Researcher: The target is a DUF2384 domain-containing protein from Shewanella, possibly a single domain of it: MCDGLELQRVLGLYYSKEEVIYVSSLLISWSSNSQEALNWLNKPIPAFEHMTAIEACEKGLSEHILTYLKQIENGGYA

The starting antibody Fv, with each chain numbered sequentially, is: VH: EVQLQQSGAELVKPGASVKLSCTASGFTITDYAMHWVKQRPEQGLEWIGRIEAYEGDIKYDPKFQGKATITADTSSNTAYLQLSSLTSEDTAVYYCARGLLMDYWGQGTTLTVSS VL: DIVLTQSQKFMSTSVGDRVSVTCKASQNIRSALAWYQQKPGQSPKALIYSASYRHSGVPDRFTGSGSGTDFTLTISNVQSEDLAEYFCQQDFIYPNTFGGGTKLEIK

Folding the sequences together gives this model.
């Protein structure tokens, strides 16, 4: 419950309301809960030069993260 | 200091193949995407493709499918661009560039295809 | 493929001026737009990524703006060393594509 609010708050720093819904739903579906979705956002991503999703967003790469997530959802490569 | 050192100028005949190299220093190529870009004076910059050596993931512009082959040798920290069945349209300067954002570029390699 | 159009192929200006280079995308690319500078005889140099973020070491007089389809690189207080060709580039959808370039001449 509180973790779901924190997930939305963190994503909302970088994404629109529609995008927050998309990203949070996707991450929760992979991980079964909001805490594990939050944990994923802090996991280094090789495709982002080992930045975490949060670090990448802080550096202005939120659109690139969104595209990456869409590619994974569509059976793309991680 | 980050550097990309590209191989020297090439003069080749139509129909031949050539392999251009791009050697990185100051970083490890398994940590960054490596891109190849073609430049002709009247056609500007064209993205050829990129390799992410960590997983061996390669993407090409469809225009270069069958023409270009991108590889990497992690032991020598070098990316390669092979161009086959060369024609006059392949005469260009070829750049390698590092990273998701293409933040560092090599000095370029001039390829001239001439009969 | 996403087509990037830089409608002005040539621009002429003077030291101290403010100049804007435009780039239009054929479809919505959000903010996935970069700007590069290429001085005569040199390789391209990255200036701006994600429409408005400066790369490290790029002077403050270079600013990027826009989103969606309409993007602008603005050079304030133009200096003689800004003589170059400027390219926009999108990395929203493969294949990555470049604009045709805008050559900036300094009087």
């Amino acid at each position: 419950m509180c973790d779901g609010l924190e997930l939305q708050r963190v994503l909302g720093l970088y994404y629109s309301k529609e995008e927050v819904i998309y990203v949070s739903s996707l991450l929760i579906s992979w991980s079964s809960n909001s805490q594990e979705a939050l944990n994923w956002l802090n996991k280094p991503i090789p495709a982002f030069e080992h930045m975490t999703a949060i670090e990448a967003c802080e550096k202005g790469l939120s659109e690139h993260i969104l595209t990456y997530l869409k590619q994974i959802e569509n059976g793309g490569y991680a | 200091e980050v550097q990309l050192q590209q191989s020297g100028a090439e003069l080749v005949k139509p129909g031949a193949s050539v392999k251009l190299s791009c050697t990185a220093s100051g970083f490890t190529i398994t940590d960054y995407a490596m891109h190849w870009v073609k430049q002709r004076p009247e056609q500007g910059l064209e993205w050829i493709g990129r390799i992410e050596a960590y997983e061996g993931d390669i993407k090409y512009d469809p225009k270069f499918q069958g023409k270009a082959t991108i590889t990497a040798d992690t032991s020598s920290n070098t990316a390669y661009l092979q161009l086959s069945s060369l024609t006059s349209e392949d005469t260009a300067v070829y750049y390698c560039a590092r990273g998701l954002l293409m933040d560092y570029w090599g000095q370029g390699t001039t390829l001239t295809v001439s009969s | 493929d996403i087509v990037l159009t830089q409608s002005q192929k040539f621009m002429s200006t003077s030291v101290g001026d403010r100049v804007s280079v435009t780039c239009k995308a054929s479809q919505n690319i959000r903010s996935a737009l970069a700007w590069y500078q290429q001085k005569p005889g040199q390789s391209p140099k990255a200036l701006i990524y994600s429409a408005s973020y400066r790369h490290s070491g790029v002077p403050d007089r270079f600013t990027g703006s826009g989103s969606g389809t309409d993007f602008t690189l603005t050079i304030s207080n133009v200096q003689s060393e800004d003589l170059a060709e400027y390219f926009c580039q999108q990395d929203f959808i493969y294949p990555n594509t470049f604009g045709g370039g805008t050559k900036l001449e300094i009087k």

Modeller: Every structure and binding outcome here is computed, and none is measured.

Researcher: With H: and L: marking the antibody chains and target residues unprefixed, take H:E52->L + L:A32->L. H:E52 in CDR-H2 grazes A47, and L:A32 in CDR-L1 has no stable contact. Does this variant bind more tightly than the start?

Modeller: Yes, it is predicted to bind far more tightly, and becomes the parent sequence. H:L52 rests against A47 and L:L32 against E63 and H64. H:Y54 also reaches H50 and H:E55 reaches P46, while L:Y53 leaves K59. The leucines probably fill unused space, though their contributions cannot be separated.

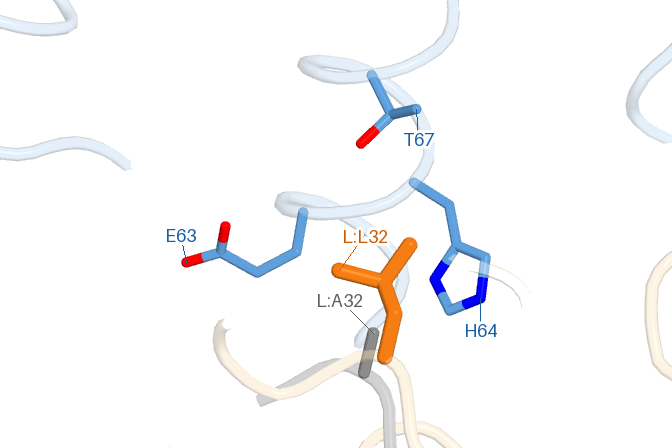
L:A32->L beside E63, H64 and T67, with the old side chain gray, the new one orange and target residues blue. The close-ups each come from a single predicted structure, whose polar contacts are dashed; some don't hold up in repeat predictions, and the text doesn't count them.

Researcher: H:T30 in CDR-H1, H:G99 in CDR-H3 and L:Y94 in CDR-L3 only brush H50, E49 and Q71, respectively. What would you expect H:T30->Y + H:G99->R + L:Y94->Q to do to binding?

Modeller: I expect it to weaken greatly. No reliable complex emerges, so contacts cannot explain why. Arginine may need room that glycine does not.

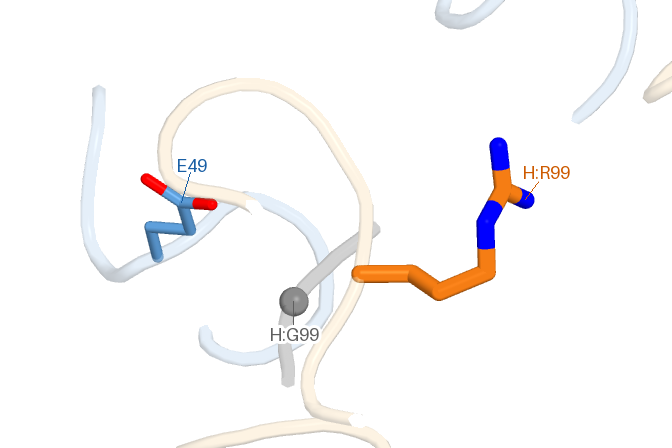
H:G99->R beside target E49.

Researcher: H:E55 in CDR-H2 touches P46. H:L100 in CDR-H3 lies against F48 and makes a backbone hydrogen bond with E49. Does H:E55->W + H:L100->Y retain, exceed or fall short of the parent sequence's binding?

Modeller: It falls far short in the prediction, with no dependable placement. The bulky rings may not fit along this target loop.

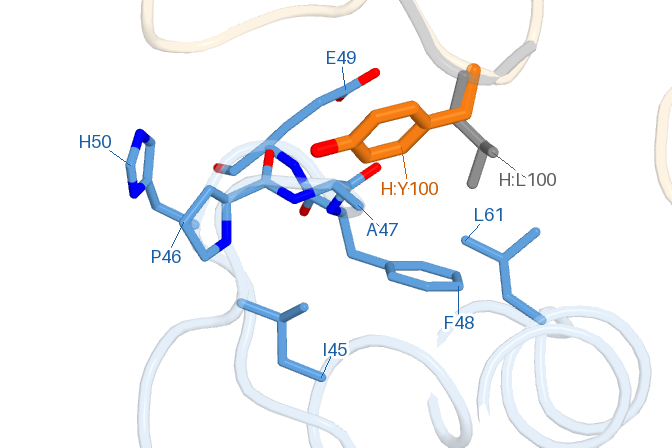
H:L100->Y overlaid on the parent sequence's pose, near target I45 to H50 and L61.

Researcher: L:L32 contacts E63 and H64, while framework residue L:Y49 touches L61 and hydrogen-bonds to the K59 backbone. Is L:L32->Q + L:Y49->N a poorer binder?

Modeller: Yes, a far poorer one as modelled. L:Q32 keeps its packing and hydrogen-bonds to T67, but L:N49 hardly reaches L61 and loses the K59 bond. H:Y54 also leaves H50, and H:E55 leaves P46. Asparagine is probably too short to replace tyrosine.

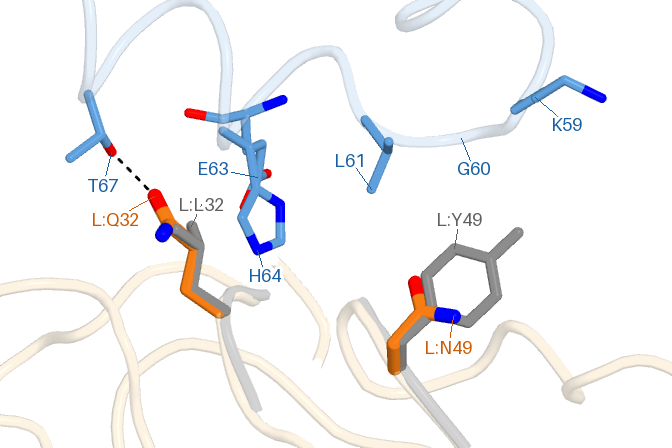
L:L32->Q + L:Y49->N near target K59, L61, E63, H64 and T67.

Researcher: H:L52 sits against A47, and H:G99 skims E49. Classify binding after H:L52->M + H:G99->L as increased, decreased or unchanged.

Modeller: Predicted binding is sharply decreased, and the complex is too uncertain to read. H:G99 may need to stay small, although neither replacement is tested alone.

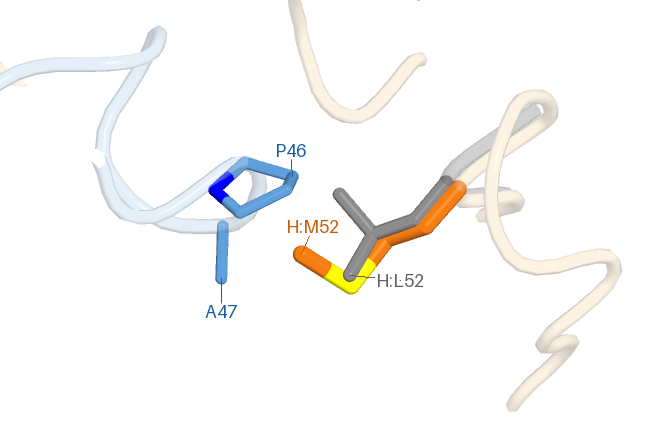
H:L52->M overlaid on the parent sequence's pose, near target P46 and A47.

Researcher: L:S50 in CDR-L2 hydrogen-bonds to the G60 backbone. In CDR-L3, L:F92 grazes T67 and L:Y94 grazes Q71. What does L:S50->V + L:F92->H + L:Y94->K do to affinity?

Modeller: It greatly reduces predicted affinity, leaving no trustworthy pose. Valine lacks serine's hydroxyl, which is one possible cause.

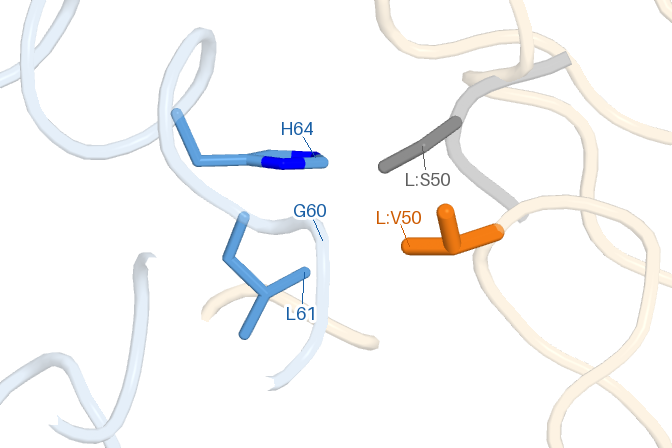
L:S50->V near target G60, L61 and H64.

Researcher: H:D31 in CDR-H1 packs against and hydrogen-bonds to H50, as L:D91 in CDR-L3 does with H64. Does H:D31->K + L:D91->N bind more tightly than the parent sequence?

Modeller: No, less tightly, by prediction. H:K31 touches E49 and H50 without the hydrogen bond. L:N91 keeps its bond but loses its packing, while L:F92 settles against T67. These target histidines may prefer acidic partners.

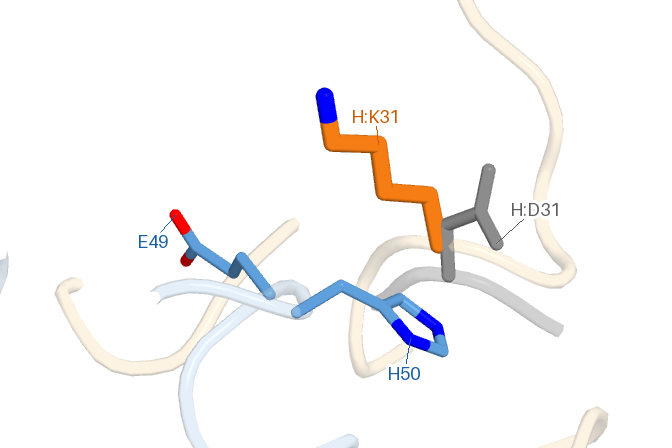
H:D31->K beside target E49 and H50.

Researcher: H:D31 bonds to H50, H:L52 contacts A47, and L:Y53 in CDR-L2 covers G60. What effect, if any, do you expect from H:D31->Y + H:L52->Y + L:Y53->K?

Modeller: Much weaker predicted binding. H:Y52 keeps A47 and adds packing and a backbone hydrogen bond at P46. However, H:Y31 only leans on H50, and L:K53 scarcely meets G60. Losing the H50 bond and the ring over G60 may outweigh the gains.

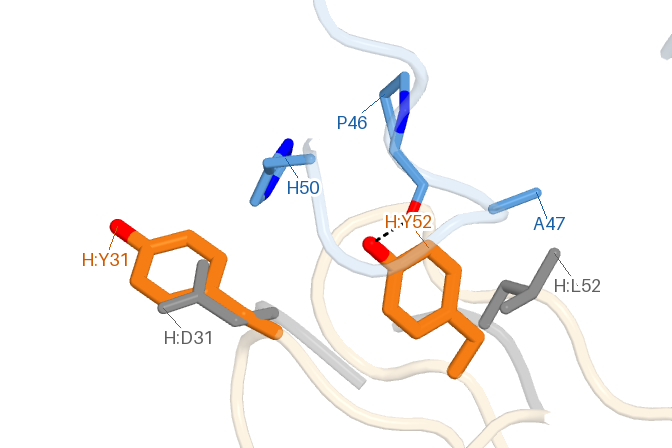
H:L52->Y + H:D31->Y near target P46, A47 and H50.

Researcher: H:E55 touches P46, L:Y53 touches G60, and L:P95 in CDR-L3 has no lasting contact. Does H:E55->Y + L:Y53->K + L:P95->T retain, exceed or fall short of the parent sequence's binding?

Modeller: It is predicted to fall short. H:Y55 spreads over P46, A47 and Y77 and bonds to the A78 backbone. Yet L:K53 nearly loses G60, H:L52 leaves A47, and L:R30 loses its salt bridge to E19. The added surface apparently does not make up for these losses, and removing proline may also loosen CDR-L3.

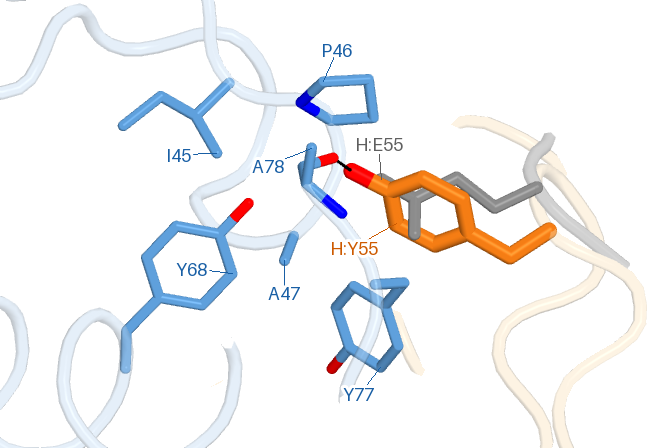
H:E55->Y near target P46, A47, Y77 and A78.

Researcher: L:L32 lies against E63 and H64, and L:F92 brushes T67. Is L:L32->Y + L:F92->L a poorer binder?

Modeller: Yes, far poorer in the prediction, with no settled pose to explain it. Tyrosine may be too large for the space beside this target helix.

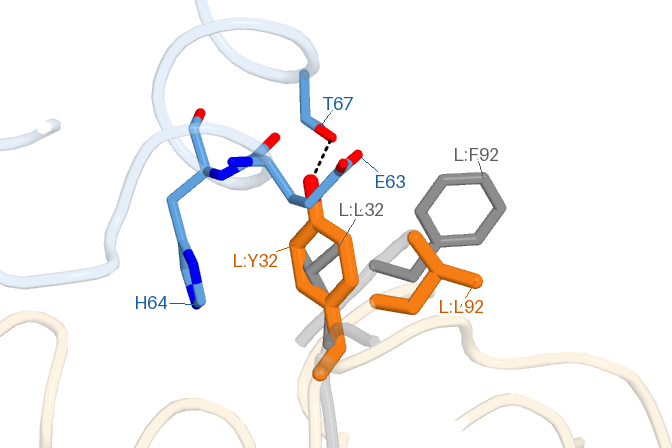
L:L32->Y + L:F92->L near target E63, H64 and T67.

Researcher: H:E55 meets P46, L:Y49 meets K59 and L61, and L:Y53 meets G60. How would you classify binding after H:E55->G + L:Y49->L + L:Y53->L?

Modeller: Computed binding is greatly decreased, and the placement is uncertain. Leucine is hydrophobic but lacks tyrosine's flat face and hydroxyl, which this patch may need.

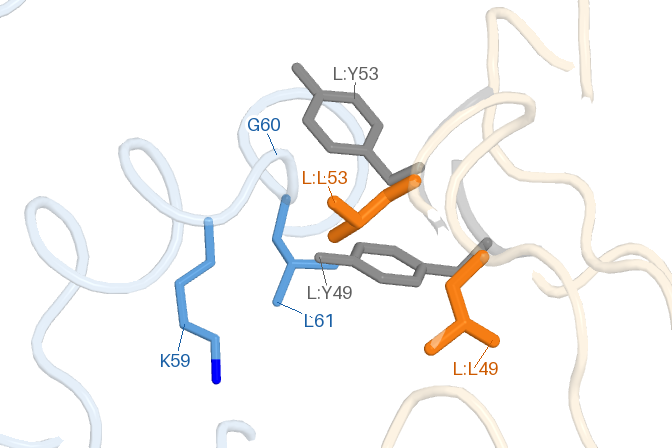
L:Y53->L + L:Y49->L overlaid on the parent sequence's pose, near target K59, G60 and L61.

Researcher: H:L52 contacts A47, and L:L32 contacts E63 and H64. L:R30 in CDR-L1 forms salt bridges with E19 and E63 but lies near the positive K70. What does H:L52->A + L:R30->K + L:L32->H do to affinity?

Modeller: It raises predicted affinity, and this variant becomes the parent sequence. L:H32 fits against E63, H64 and T67, hydrogen-bonding to T67 and the E63 backbone. L:K30 still touches E63 and remains near K70, but the salt bridges are gone. H:A52 and H:E55 lose their packing, while H:Y54 trades H50 for A47, L:Y53 regains K59 and L:F92 meets T67. Histidine's compact polar ring plausibly suits the helix, though it cannot take sole credit.

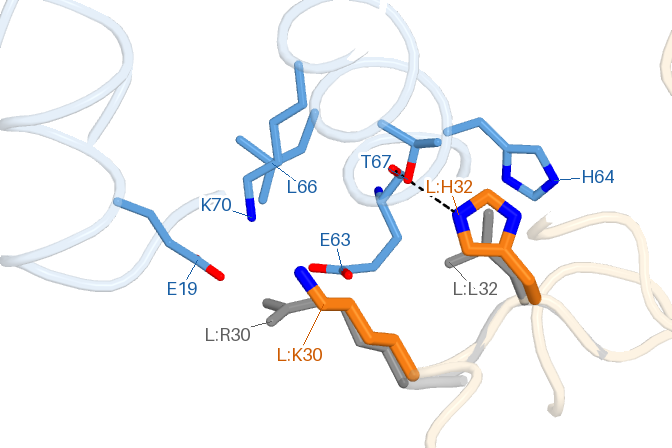
L:L32->H + L:R30->K near target E19, E63, H64, T67 and K70.

Researcher: H:Y32 in CDR-H1 rests on E49, L:Y49 engages K59 and L61, and L:F92 contacts T67. Does H:Y32->I + L:Y49->S + L:F92->E bind more tightly than the new parent sequence?

Modeller: No, it is predicted to bind far less tightly, and no credible pose remains. Stripping these aromatic rings probably removes too much packing surface.

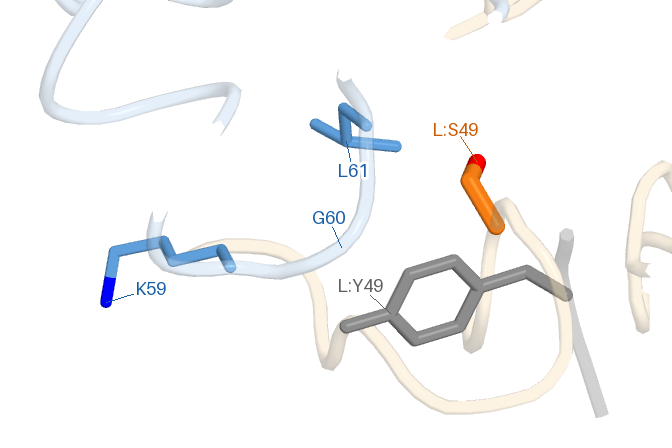
L:Y49->S near target K59, G60 and L61.

Researcher: Starting from the same tyrosine contacts with E49, K59 and L61, what would you expect H:Y32->R + L:Y49->I to do to binding?

Modeller: I expect it to weaken markedly. H:R32 gains a salt bridge to E49, but H:D31 loses H50. L:I49 touches G60 in place of K59 and L61. The new charge pair seemingly cannot replace those interactions.

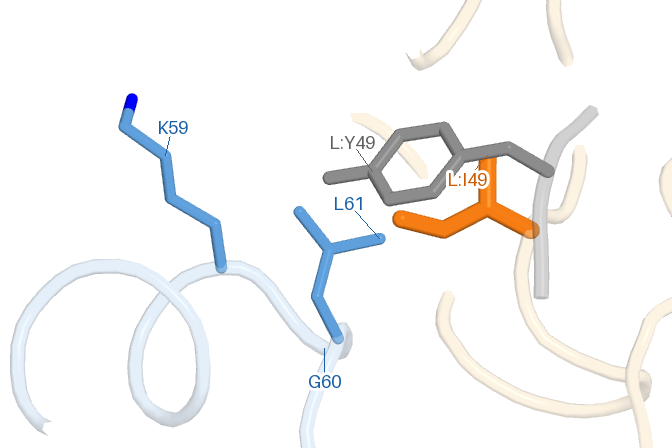
L:Y49->I near target K59, G60 and L61.

Researcher: L:K30 touches E63 near K70, L:S50 bonds to the G60 backbone, and L:F92 lies on T67. Does L:K30->Y + L:S50->Q + L:F92->Y retain, exceed or fall short of the parent sequence's binding?

Modeller: It falls far short as modelled. L:Y92 keeps T67, but L:Y30 only skims E63, and L:Q50 bonds to and rests on H64 instead of G60. Lost E63 packing and the redirected hydrogen bond may both contribute.

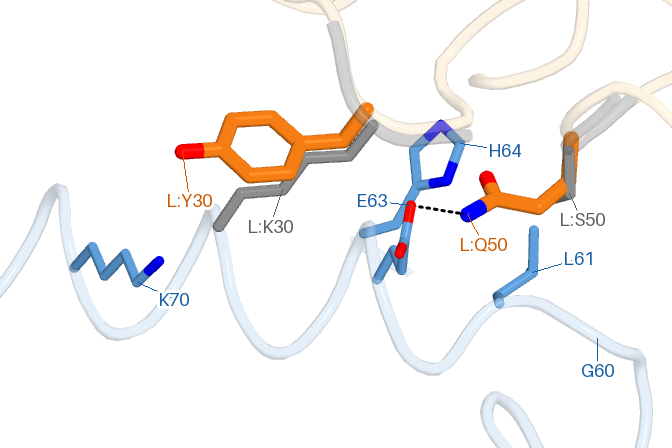
L:S50->Q + L:K30->Y near target G60, E63, H64 and K70.

Researcher: H:A33 in CDR-H1 has no consistent contact, while L:H32 engages E63, H64 and T67. Is H:A33->L + L:H32->L a poorer binder?

Modeller: Yes, it is predicted to be poorer. L:L32 still touches E63 and H64 but loses the hydrogen bonds, and both it and L:F92 leave T67. That supports a role for histidine, although H:L33, still without steady contact, could act indirectly.

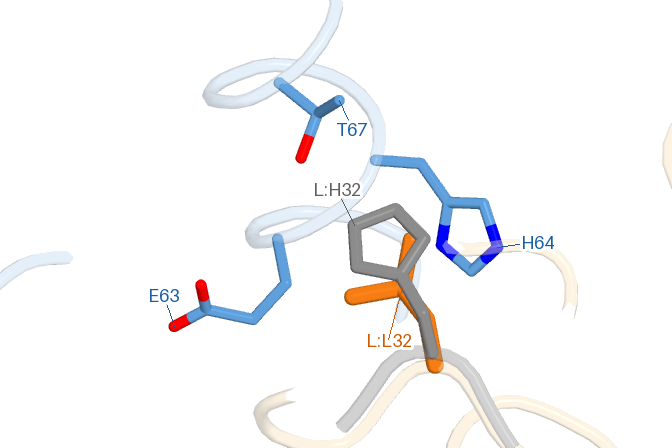
L:H32->L beside target E63, H64 and T67.

Researcher: H:Y32 contacts E49, H:Y54 in CDR-H2 covers P46 and A47, and L:Y53 covers K59 and G60. Classify the effect of H:Y32->D + H:Y54->G + L:Y53->L on binding.

Modeller: Predicted binding is greatly decreased, with no reliable structure to inspect. Lost ring packing and an acid placed near E49 are plausible causes.

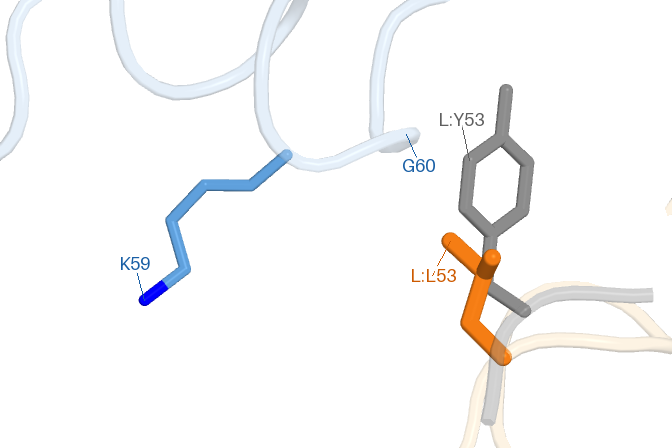
L:Y53->L beside target K59 and G60.

Researcher: Which design is best overall?

Modeller: The one carrying H:E52->A + L:R30->K + L:A32->H relative to the start. Its predicted binding is far better than the start's, and its interface is confidently modelled: VH: EVQLQQSGAELVKPGASVKLSCTASGFTITDYAMHWVKQRPEQGLEWIGRIAAYEGDIKYDPKFQGKATITADTSSNTAYLQLSSLTSEDTAVYYCARGLLMDYWGQGTTLTVSS VL: DIVLTQSQKFMSTSVGDRVSVTCKASQNIKSHLAWYQQKPGQSPKALIYSASYRHSGVPDRFTGSGSGTDFTLTISNVQSEDLAEYFCQQDFIYPNTFGGGTKLEIK

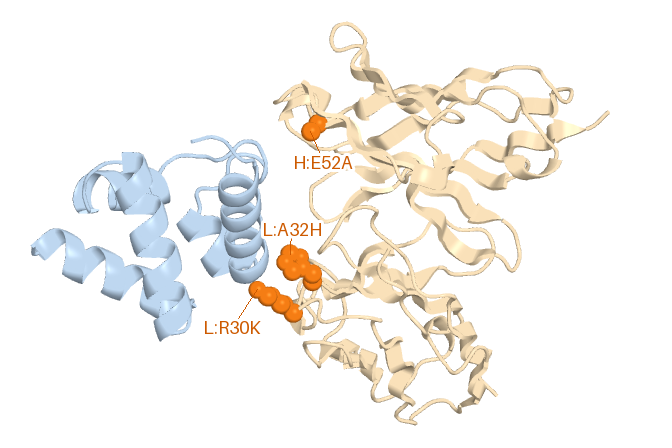
The final complex, with the target pale blue, the binder pale orange and side chains that differ from the start as orange spheres.

Researcher: What does this target want from a binder?

Modeller: At the helix bearing E63, H64 and T67, the predictions favor a compact side chain that both packs and hydrogen-bonds, as L:H32 does, supported by acidic L:D91 and aromatic L:F92. Around K59 to L61, they favor the rings of L:Y49 and L:Y53, the small hydroxyl side chain of L:S50 and hydrophobic H:L101. Along the P46 to H50 loop, they favor aromatic H:Y54 and H:Y32, aliphatic H:L100 against F48, and H:D31 as a hydrogen-bond partner for H50.

Because every variant combines mutations, these preferences are inferences. They argue against replacing the interface tyrosines, adding bulk at H:G99 or H:L100, or giving up established contacts to gain new ones.